A phenylalanine on one strand of a Halothiobacillus acyltransferase formed the aromatic centre of this binding site, with a valine beside it and asparagines and charged residues around it. The binder was a helical miniprotein of 76 residues. All structures here, and every gain, loss or lack of change in binding, were estimated by computation rather than measured.

Target sequence: MTLKTLVKILNTLGDIAIRNAIHPKFRAWLLRLFGASVGVNVRIHSCRFMNFEQGFKNIILADGVYIGTDVLIDCAYLLNIGKRTTISARTILITHSDPGTSKGNAIAKIYPAKKTGVFIGNDCWIGVGVIILDGSVINDRCLVAAGSIVTGNALEKESLYAGSPAVFKKKINFNS

Starting binder: RRRRERDAVMLRSARNLVENGDRALAEGDDNRARSAYQFAGFLLRRYARHNPDAARQLADLRRRARRFDRELRRRR

Predicted complex (target, then binder):
């Protein structure tokens, strides 16, 4: 049995352990144990990982991040989520694009695989069922409406975005 | 017009990413700092061929990244 195969087995066991943790903060601790960068007071509800056979090291969750139930996290490339950001239930975070098809696929010849990752800033609220594609940058204090699709572009800070593709709706006023 | 607005948001985002990286580095969070700088690089490389400001920011970022890598090696 090769070292690569042993590592894949260990990461698969890690995925099983993380998914089956019964407490959100304990799940965050396990994710850190298996190689992710996880801050203090992170809460991770029952969520799913993909492309974790090479480990969880691409996952970077700052202090106070909340990950909701049934969030799907692509471990293939960098995911950086800033402090106190909420990722609501059923959101899908895709850090790479790879057609994964047999040789000769006409679309794959035109749009080759890429790994650009996802960056989400501080104090963001990502709504239920959002899809965030690789290359997306969501700046600080953004609200992304439920069901939106962020298609690998940058969202301006302190703003509401909505739709498929997600487009600017308004600035959020932070006056106190 | 719409492309110009997207380019402007992307360039501001690159500056914000560098600032986030600097803050993370000051807090001792090397992984977040590296990730932020890497992401800034990805954004700036998309525009450096056609935007002199992006090319200048990318050159500055590359210098900063080399200093960052050298500093981390010294601490290890």
């Amino acid at each position: 049995m090769t070292l690569k195969t042993l590592v894949k087995i260990l990461n698969t066991l890690g995925d099983i352990a993380i998914r089956n943790a019964i407490h959100p903060k304990f799940r965050a601790w396990l994710l850190r144990l298996f190689g992710a960068s996880v801050g203090v007071n992170v809460r991770i509800h029952s969520c799913r990982f993909m492309n974790f056979e090479q480990g969880f090291k691409n996952i970077i969750l700052a202090d106070g991040v909340y990950i909701g139930t049934d969030v799907l996290i692509d471990c293939a490339y960098l995911l950086n989520i800033g402090k106190r950001t909420t990722i609501s239930a059923r959101t899908i975070l895709i850090t790479h694009s790879d057609p994964g098809t047999s040789k000769g696929n006409a679309i794959a010849k035109i749009y080759p695989a890429k790994k650009t990752g996802v960056f989400i800033g501080n104090d963001c609220w990502i709504g239920v069922g959002v899809i965030i594609l690789d290359g997306s940058v969501i700046n600080d204090r953004c609200l992304v409406a439920a069901g939106s699709i962020v298609t690998g572009n940058a969202l301006e800070k302190e703003s509401l975005y909505a739709g498929s593709p997600a487009v600017f709706k308004k600035k959020i006023n932070f006056n106190s | 017009r719409r492309r110009r607005e997207r380019d402007a948001v992307m360039l501001r985002s690159a500056r914000n990413l560098v600032e986030n990286g600097d803050r993370a580095l000051a807090e001792g969070d090397d992984n977040r700092a590296r990730s932020a700088y890497q992401f800034a690089g990805f954004l700036l490389r998309r525009y450096a061929r056609h935007n002199p400001d992006a090319a200048r920011q990318l050159a500055d970022l590359r210098r900063r990244a080399r200093r960052f890598d050298r500093e981390l090696r010294r601490r290890r």

At the outset, the binder's Leu17 (helix 1) and Phe39 (helix 2) rested on the target's Phe119, while its Arg12 and Glu27 formed salt bridges with the target's Glu156 and Lys83. Each design added mutations to the parent sequence, meaning the best binder up to that point, and was compared with it. All mutations were in the binder.

The first design was Asn31→Pro/Phe42→Arg/Ala65→Val. In helix 2, Asn31 had hydrogen-bonded to the target's Ser37 and Phe42 had leaned on its Tyr77; Ala65, in helix 3, had no lasting contact. The trio was predicted to boost binding greatly and became the parent sequence. Pro31 lay against Ser37, and Arg42 hydrogen-bonded to Tyr77 and the Thr116 backbone, although the binder's Phe39 lost touch with Thr116 and its Leu43 with Val137. Proline can stabilize the start of a helix and arginine can reach polar groups, but neither could be credited alone.

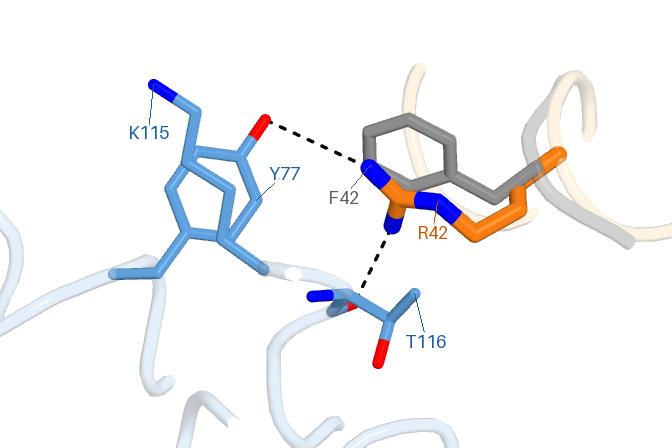
Phe42→Arg, with the old side chain in gray, the new one in orange and the target's Tyr77, Lys115 and Thr116 in blue. Throughout, dashed lines are the polar contacts of just the one model drawn; the text follows the consensus of the predictions, so the two can differ.

Ser13→Ala/Glu27→Asp altered two helix 1 residues, one hydrogen-bonded to the target's Asn139 and the other paired with its Lys83. Predicted binding was sharply diminished. Asp27 kept the salt bridge, whereas Ala13 only grazed Asn139 and Ala154, and the binder's Val9 came off Ala154. The missing serine hydroxyl was the likelier cause, though the shorter acid may have contributed.

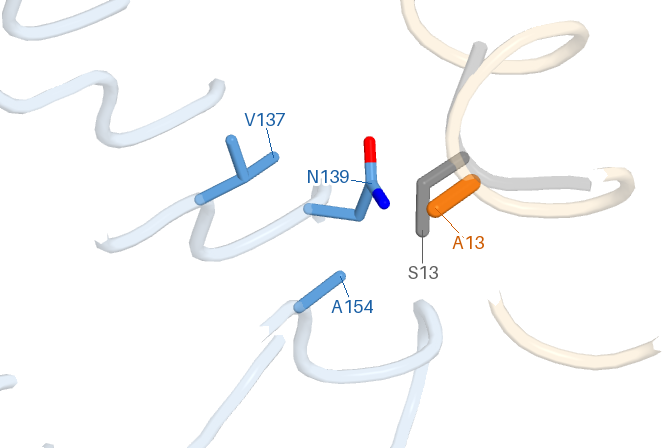
Ser13→Ala near the target's Val137, Asn139 and Ala154.

In Arg12→Lys/Arg32→Ile/Ser35→Glu, the first mutation replaced the partner of the target's Glu156. The others fell in helix 2, where Arg32 had touched the target's Ala62 and hydrogen-bonded to Asn80 and Asn122, and Ser35 had also bonded to Asn80. The combination was predicted to diminish binding severely, and no reliable bound arrangement emerged. Isoleucine has no side-chain hydrogen bonds to offer and glutamate is much larger than serine, so the fit around Asn80 may have suffered twice.

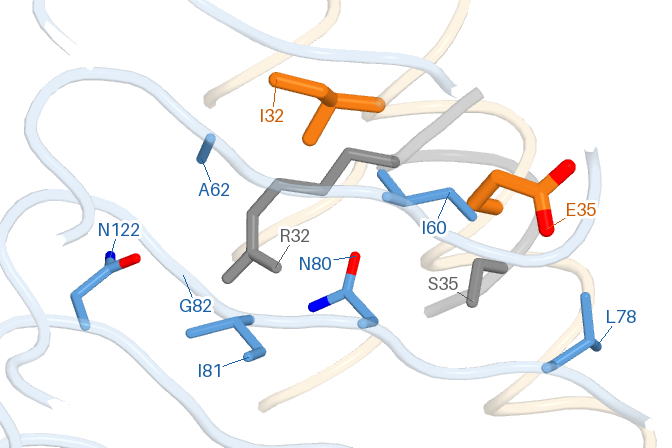
Arg32→Ile/Ser35→Glu with the target's Ala62, Asn80 and Asn122.

Asn20→Ser/Arg32→Val changed that same arginine along with a helix 1 residue lying on the target's Phe119. The prediction was for diminished binding. Ser20 made no persistent contact and Val32 merely brushed Ile60, Ala62 and Asn80, though the binder's Ala36 now met Phe119. Both replacements were probably too short to reach the former partners.

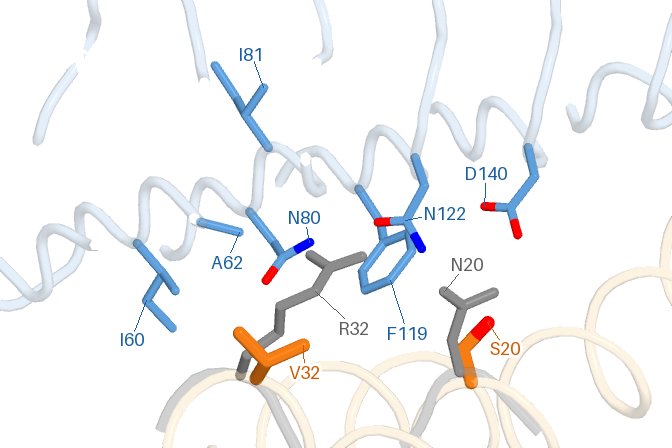
Asn20→Ser/Arg32→Val beside the target's Ile60, Asn80 and Phe119.

Next came Asn16→Asp/Arg42→Ala. Asn16, in helix 1, had only skimmed the target's Asn139 and Lys157, while Arg42 had bonded to Tyr77 and Thr116. Predicted binding was essentially unchanged, and the parent sequence stayed. Asp16 remained marginal and Ala42 lost the arginine's contacts. Unless the mutations offset each other, those hydrogen bonds mattered less than their appearance suggested.

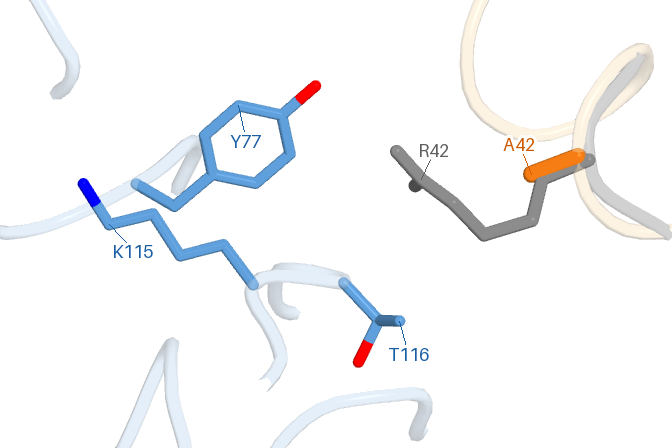
Arg42→Ala near the target's Tyr77, Lys115 and Thr116.

Arg1→Met/Arg32→Gln replaced a terminal residue with no regular partner and the arginine bonded to the target's Asn80 and Asn122. This pair was predicted to boost binding and was carried forward. Gln32 kept a hydrogen bond to Asn80, added one to the Ile81 backbone and nestled against Ile60 and Ala62. The binder's Ala36 took over from its Asn20 on Phe119. Glutamine's neutral amide plausibly suited this partly polar, partly hydrophobic spot, although Met1, which made no steady contact, may also have played a part.

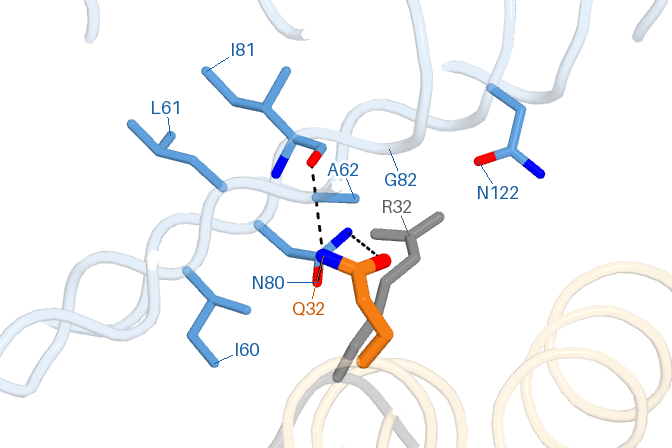
Arg32→Gln among the target's Ile60, Ala62, Asn80 and Ile81.

With Met10→Leu/Ser13→Ala/Gln32→Leu, the mutations reached that glutamine, the serine bonded to the target's Asn139, and a helix 1 methionine resting on its Ala154. Binding was predicted to diminish drastically. The complex could not be modelled with confidence, so the new contacts were unknown. Losing hydrogen bonding to both Asn139 and Asn80 would be a reasonable explanation.

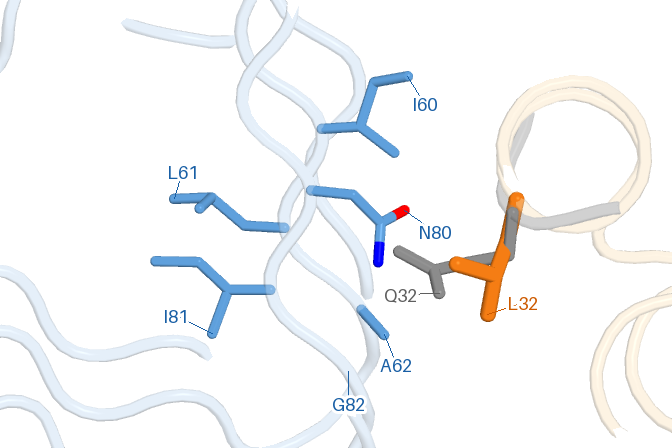
Gln32→Leu, overlaid on the parent sequence's pose, near the target's Ile60, Ala62 and Asn80.

Ala33→Thr changed a single helix 2 residue that had no sustained contact with the target. It was predicted to boost binding, and joined the parent sequence. Thr33 made no such contact either. Elsewhere, the binder's Met10 gained a contact with Asn153 and its Gln32 lost the bond to Ile81. The contacts did not explain the gain.

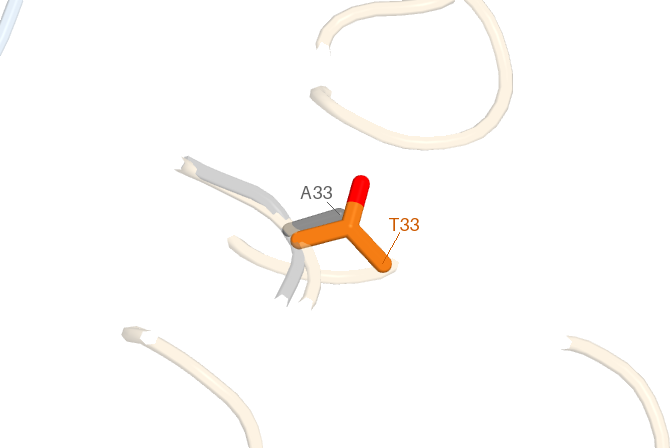
Ala33→Thr, with no target residue close enough to be drawn.

By the time of Asn16→Asp/Asp69→Glu, Asn16 was hydrogen-bonded to the target's Asn139; Asp69, in helix 3, had no regular partner. The two mutations diminished predicted binding. Asp16 traded the hydrogen bond for a salt bridge with Lys157, Glu69 stayed clear of the target, and the binder's Met10 left Asn153. An exposed salt bridge, competing with water, may have been a poor substitute.

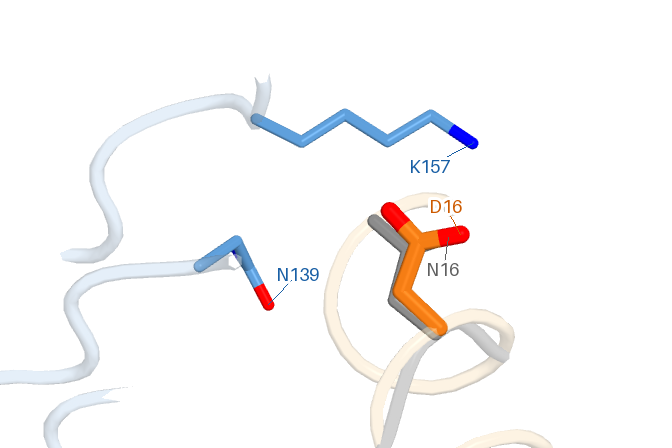
Asn16→Asp beside the target's Asn139 and Lys157.

Asn16→Gln/Gln32→Tyr enlarged two residues that had hydrogen-bonded to the target's Asn139 and Asn80, respectively. A steep drop in binding was predicted. Gln16 preserved its bond, but Tyr32 gave up the one to Asn80, bonding to Asn122 and lying across Asn80, Gly82 and Phe119. Met10 of the binder again lost Asn153. Suspicion fell mainly on the bulky ring, though its effect was not isolated.

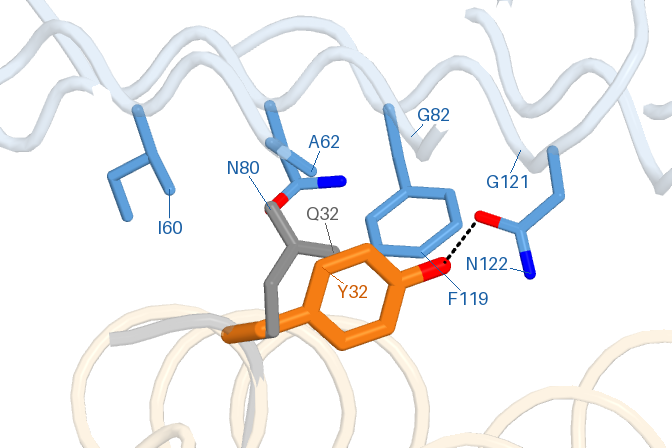
Gln32→Tyr among the target's Asn80, Gly82, Phe119 and Asn122.

Arg23→Glu reversed the charge of a helix 1 residue that had formed a salt bridge with the target's Asp140. On its own, this was predicted to diminish binding greatly. Glu23 paired with Lys83 instead, but that lysine already had a partner in the binder's Glu27. The mutation also put a negative charge near Asp140, which likely compounded the loss.

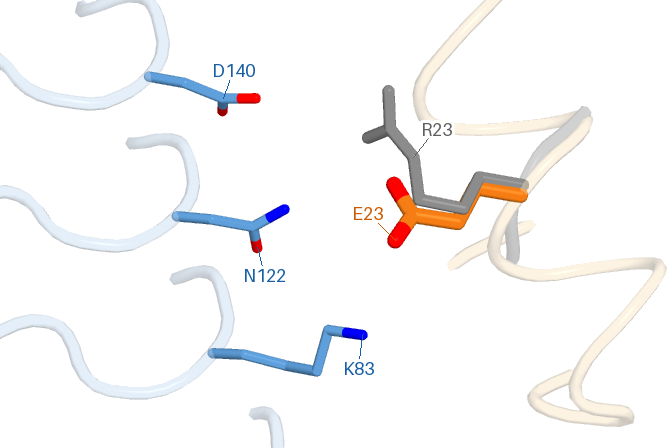
Arg23→Glu near the target's Lys83, Asn122 and Asp140.

Asn16→Asp was then made alone, again at the residue bonded to the target's Asn139. It was predicted to diminish binding. The Lys157 salt bridge reappeared, and the binder's Met10 parted from Asn153. Aspartate cannot donate a hydrogen bond as asparagine can, which may have mattered here but not in the earlier neutral design, whose parent lacked the bond.

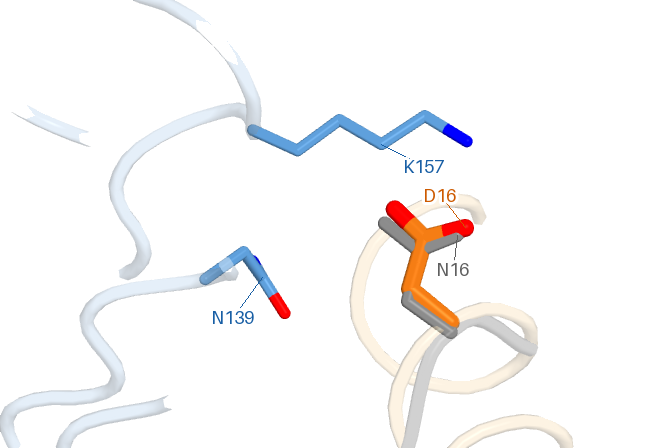
Asn16→Asp as a single mutation, with the target's Asn139 and Lys157.

Asn16→Asp/Asp29→Glu/Gln57→Met combined that mutation with changes at a loop residue and a helix 3 residue, neither in steady contact with the target. Once more, predicted binding diminished. Asp16 paired with Lys157 and Met57 found no partner. Glu29 reached Lys83 but also approached the like-charged Asp63, and the binder's Gln32 touched Ile60 while losing its bond to Asn80. The aspartate alone could have accounted for the decline.

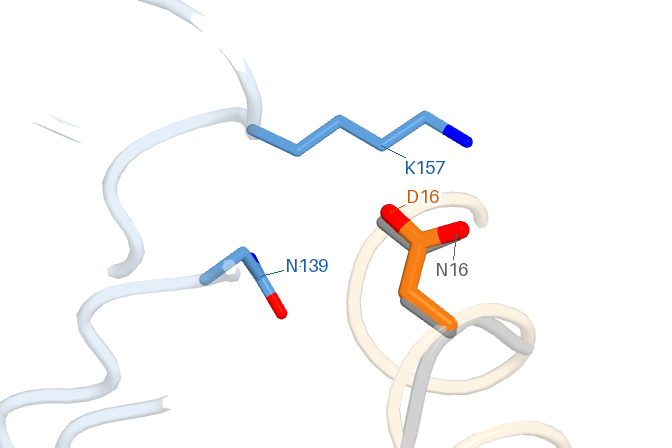
Asn16→Asp from the triple mutant, next to the target's Asn139 and Lys157.

Before Val9→Ala/Asn20→His/Leu43→Asn, Val9 had rested on the target's Ala154, Asn20 had hydrogen-bonded to its Asp140, and Leu43 had covered its Val137. These mutations were predicted to diminish binding. Ala9 and Asn43 scarcely reached the target, His20 moved onto Phe119, and the binder's Asn16 lost its bond to Asn139. Thinner hydrophobic packing and the lost hydrogen bonds probably shared the blame.

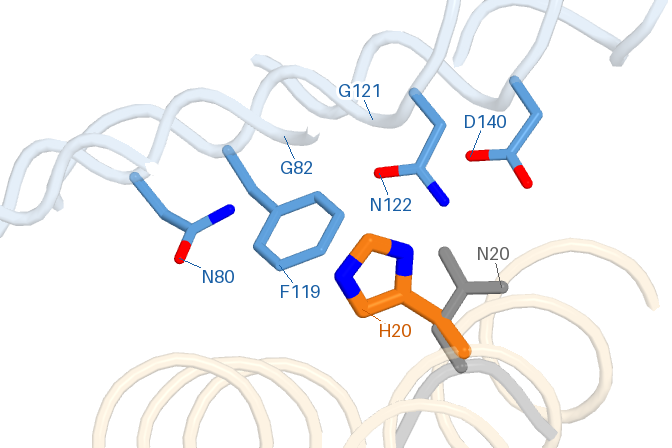
Asn20→His near the target's Phe119, Asn122 and Asp140.

Asn16→Val/Leu17→Gln replaced the amide bonded to the target's Asn139 and the leucine seated on its Phe119 and Val137. The result was a large predicted loss of binding, with no trustworthy model of the complex. The swap likely mismatched both surfaces, presenting a hydrocarbon to a polar residue and an amide to a hydrophobic patch.

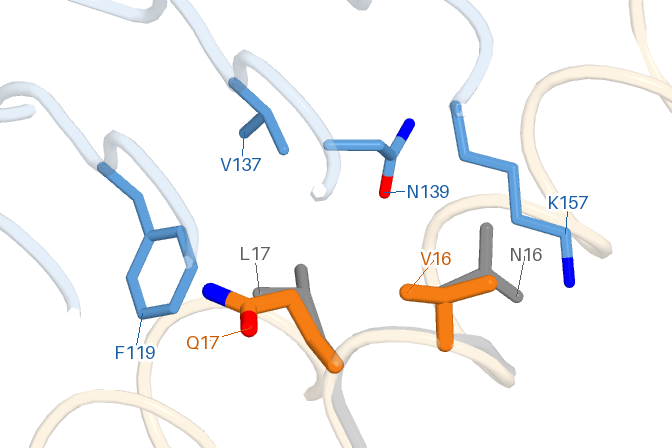
Asn16→Val/Leu17→Gln, overlaid on the parent sequence's pose, with the target's Phe119, Val137 and Asn139.

The best design overall carried Arg1→Met/Asn31→Pro/Arg32→Gln/Ala33→Thr/Phe42→Arg/Ala65→Val. Its interface was modelled with confidence, and its predicted binding far exceeded that of the starting binder.

Final binder: MRRRERDAVMLRSARNLVENGDRALAEGDDPQTRSAYQFAGRLLRRYARHNPDAARQLADLRRRVRRFDRELRRRR

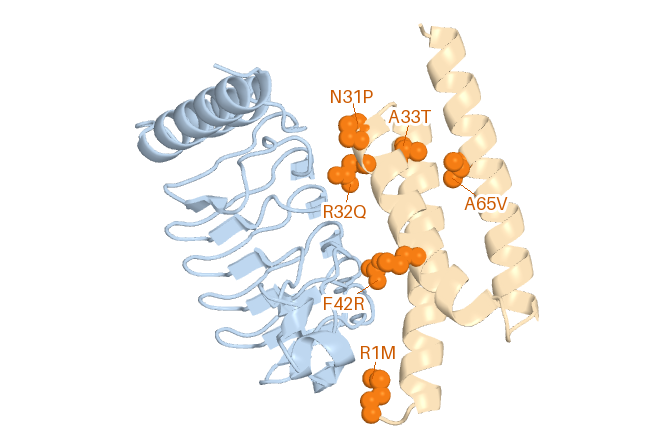
The final complex, with the target in pale blue, the binder in pale orange and the side chains that differ from the start as orange spheres.

The predictions favored a hydrophobic centre, with the binder's Leu17, Ala36, Phe39 and Leu43 covering the target's Phe119 and Val137, and Val9 and Met10 on its Ala154. Around that centre they favored neutral hydrogen-bonding side chains: Ser13 and Asn16 for the target's Asn139, and Gln32 and Ser35 for its Asn80. The binder's Arg23, facing Asp140, had the clearest support among the charged residues, while Arg12 and Glu27 complemented the target's Glu156 and Lys83. Pro31 and Arg42 arrived with the largest gain, though Arg42 appeared dispensable.

The clearest things to avoid were acids at binder position 23 and, once Asn16 bonded to the target, at position 16. Designs with alanine at 13, aliphatic or aromatic residues at 32, or polar residues at 17 or 43 also fared worse in the predictions, although those mutations always came with others.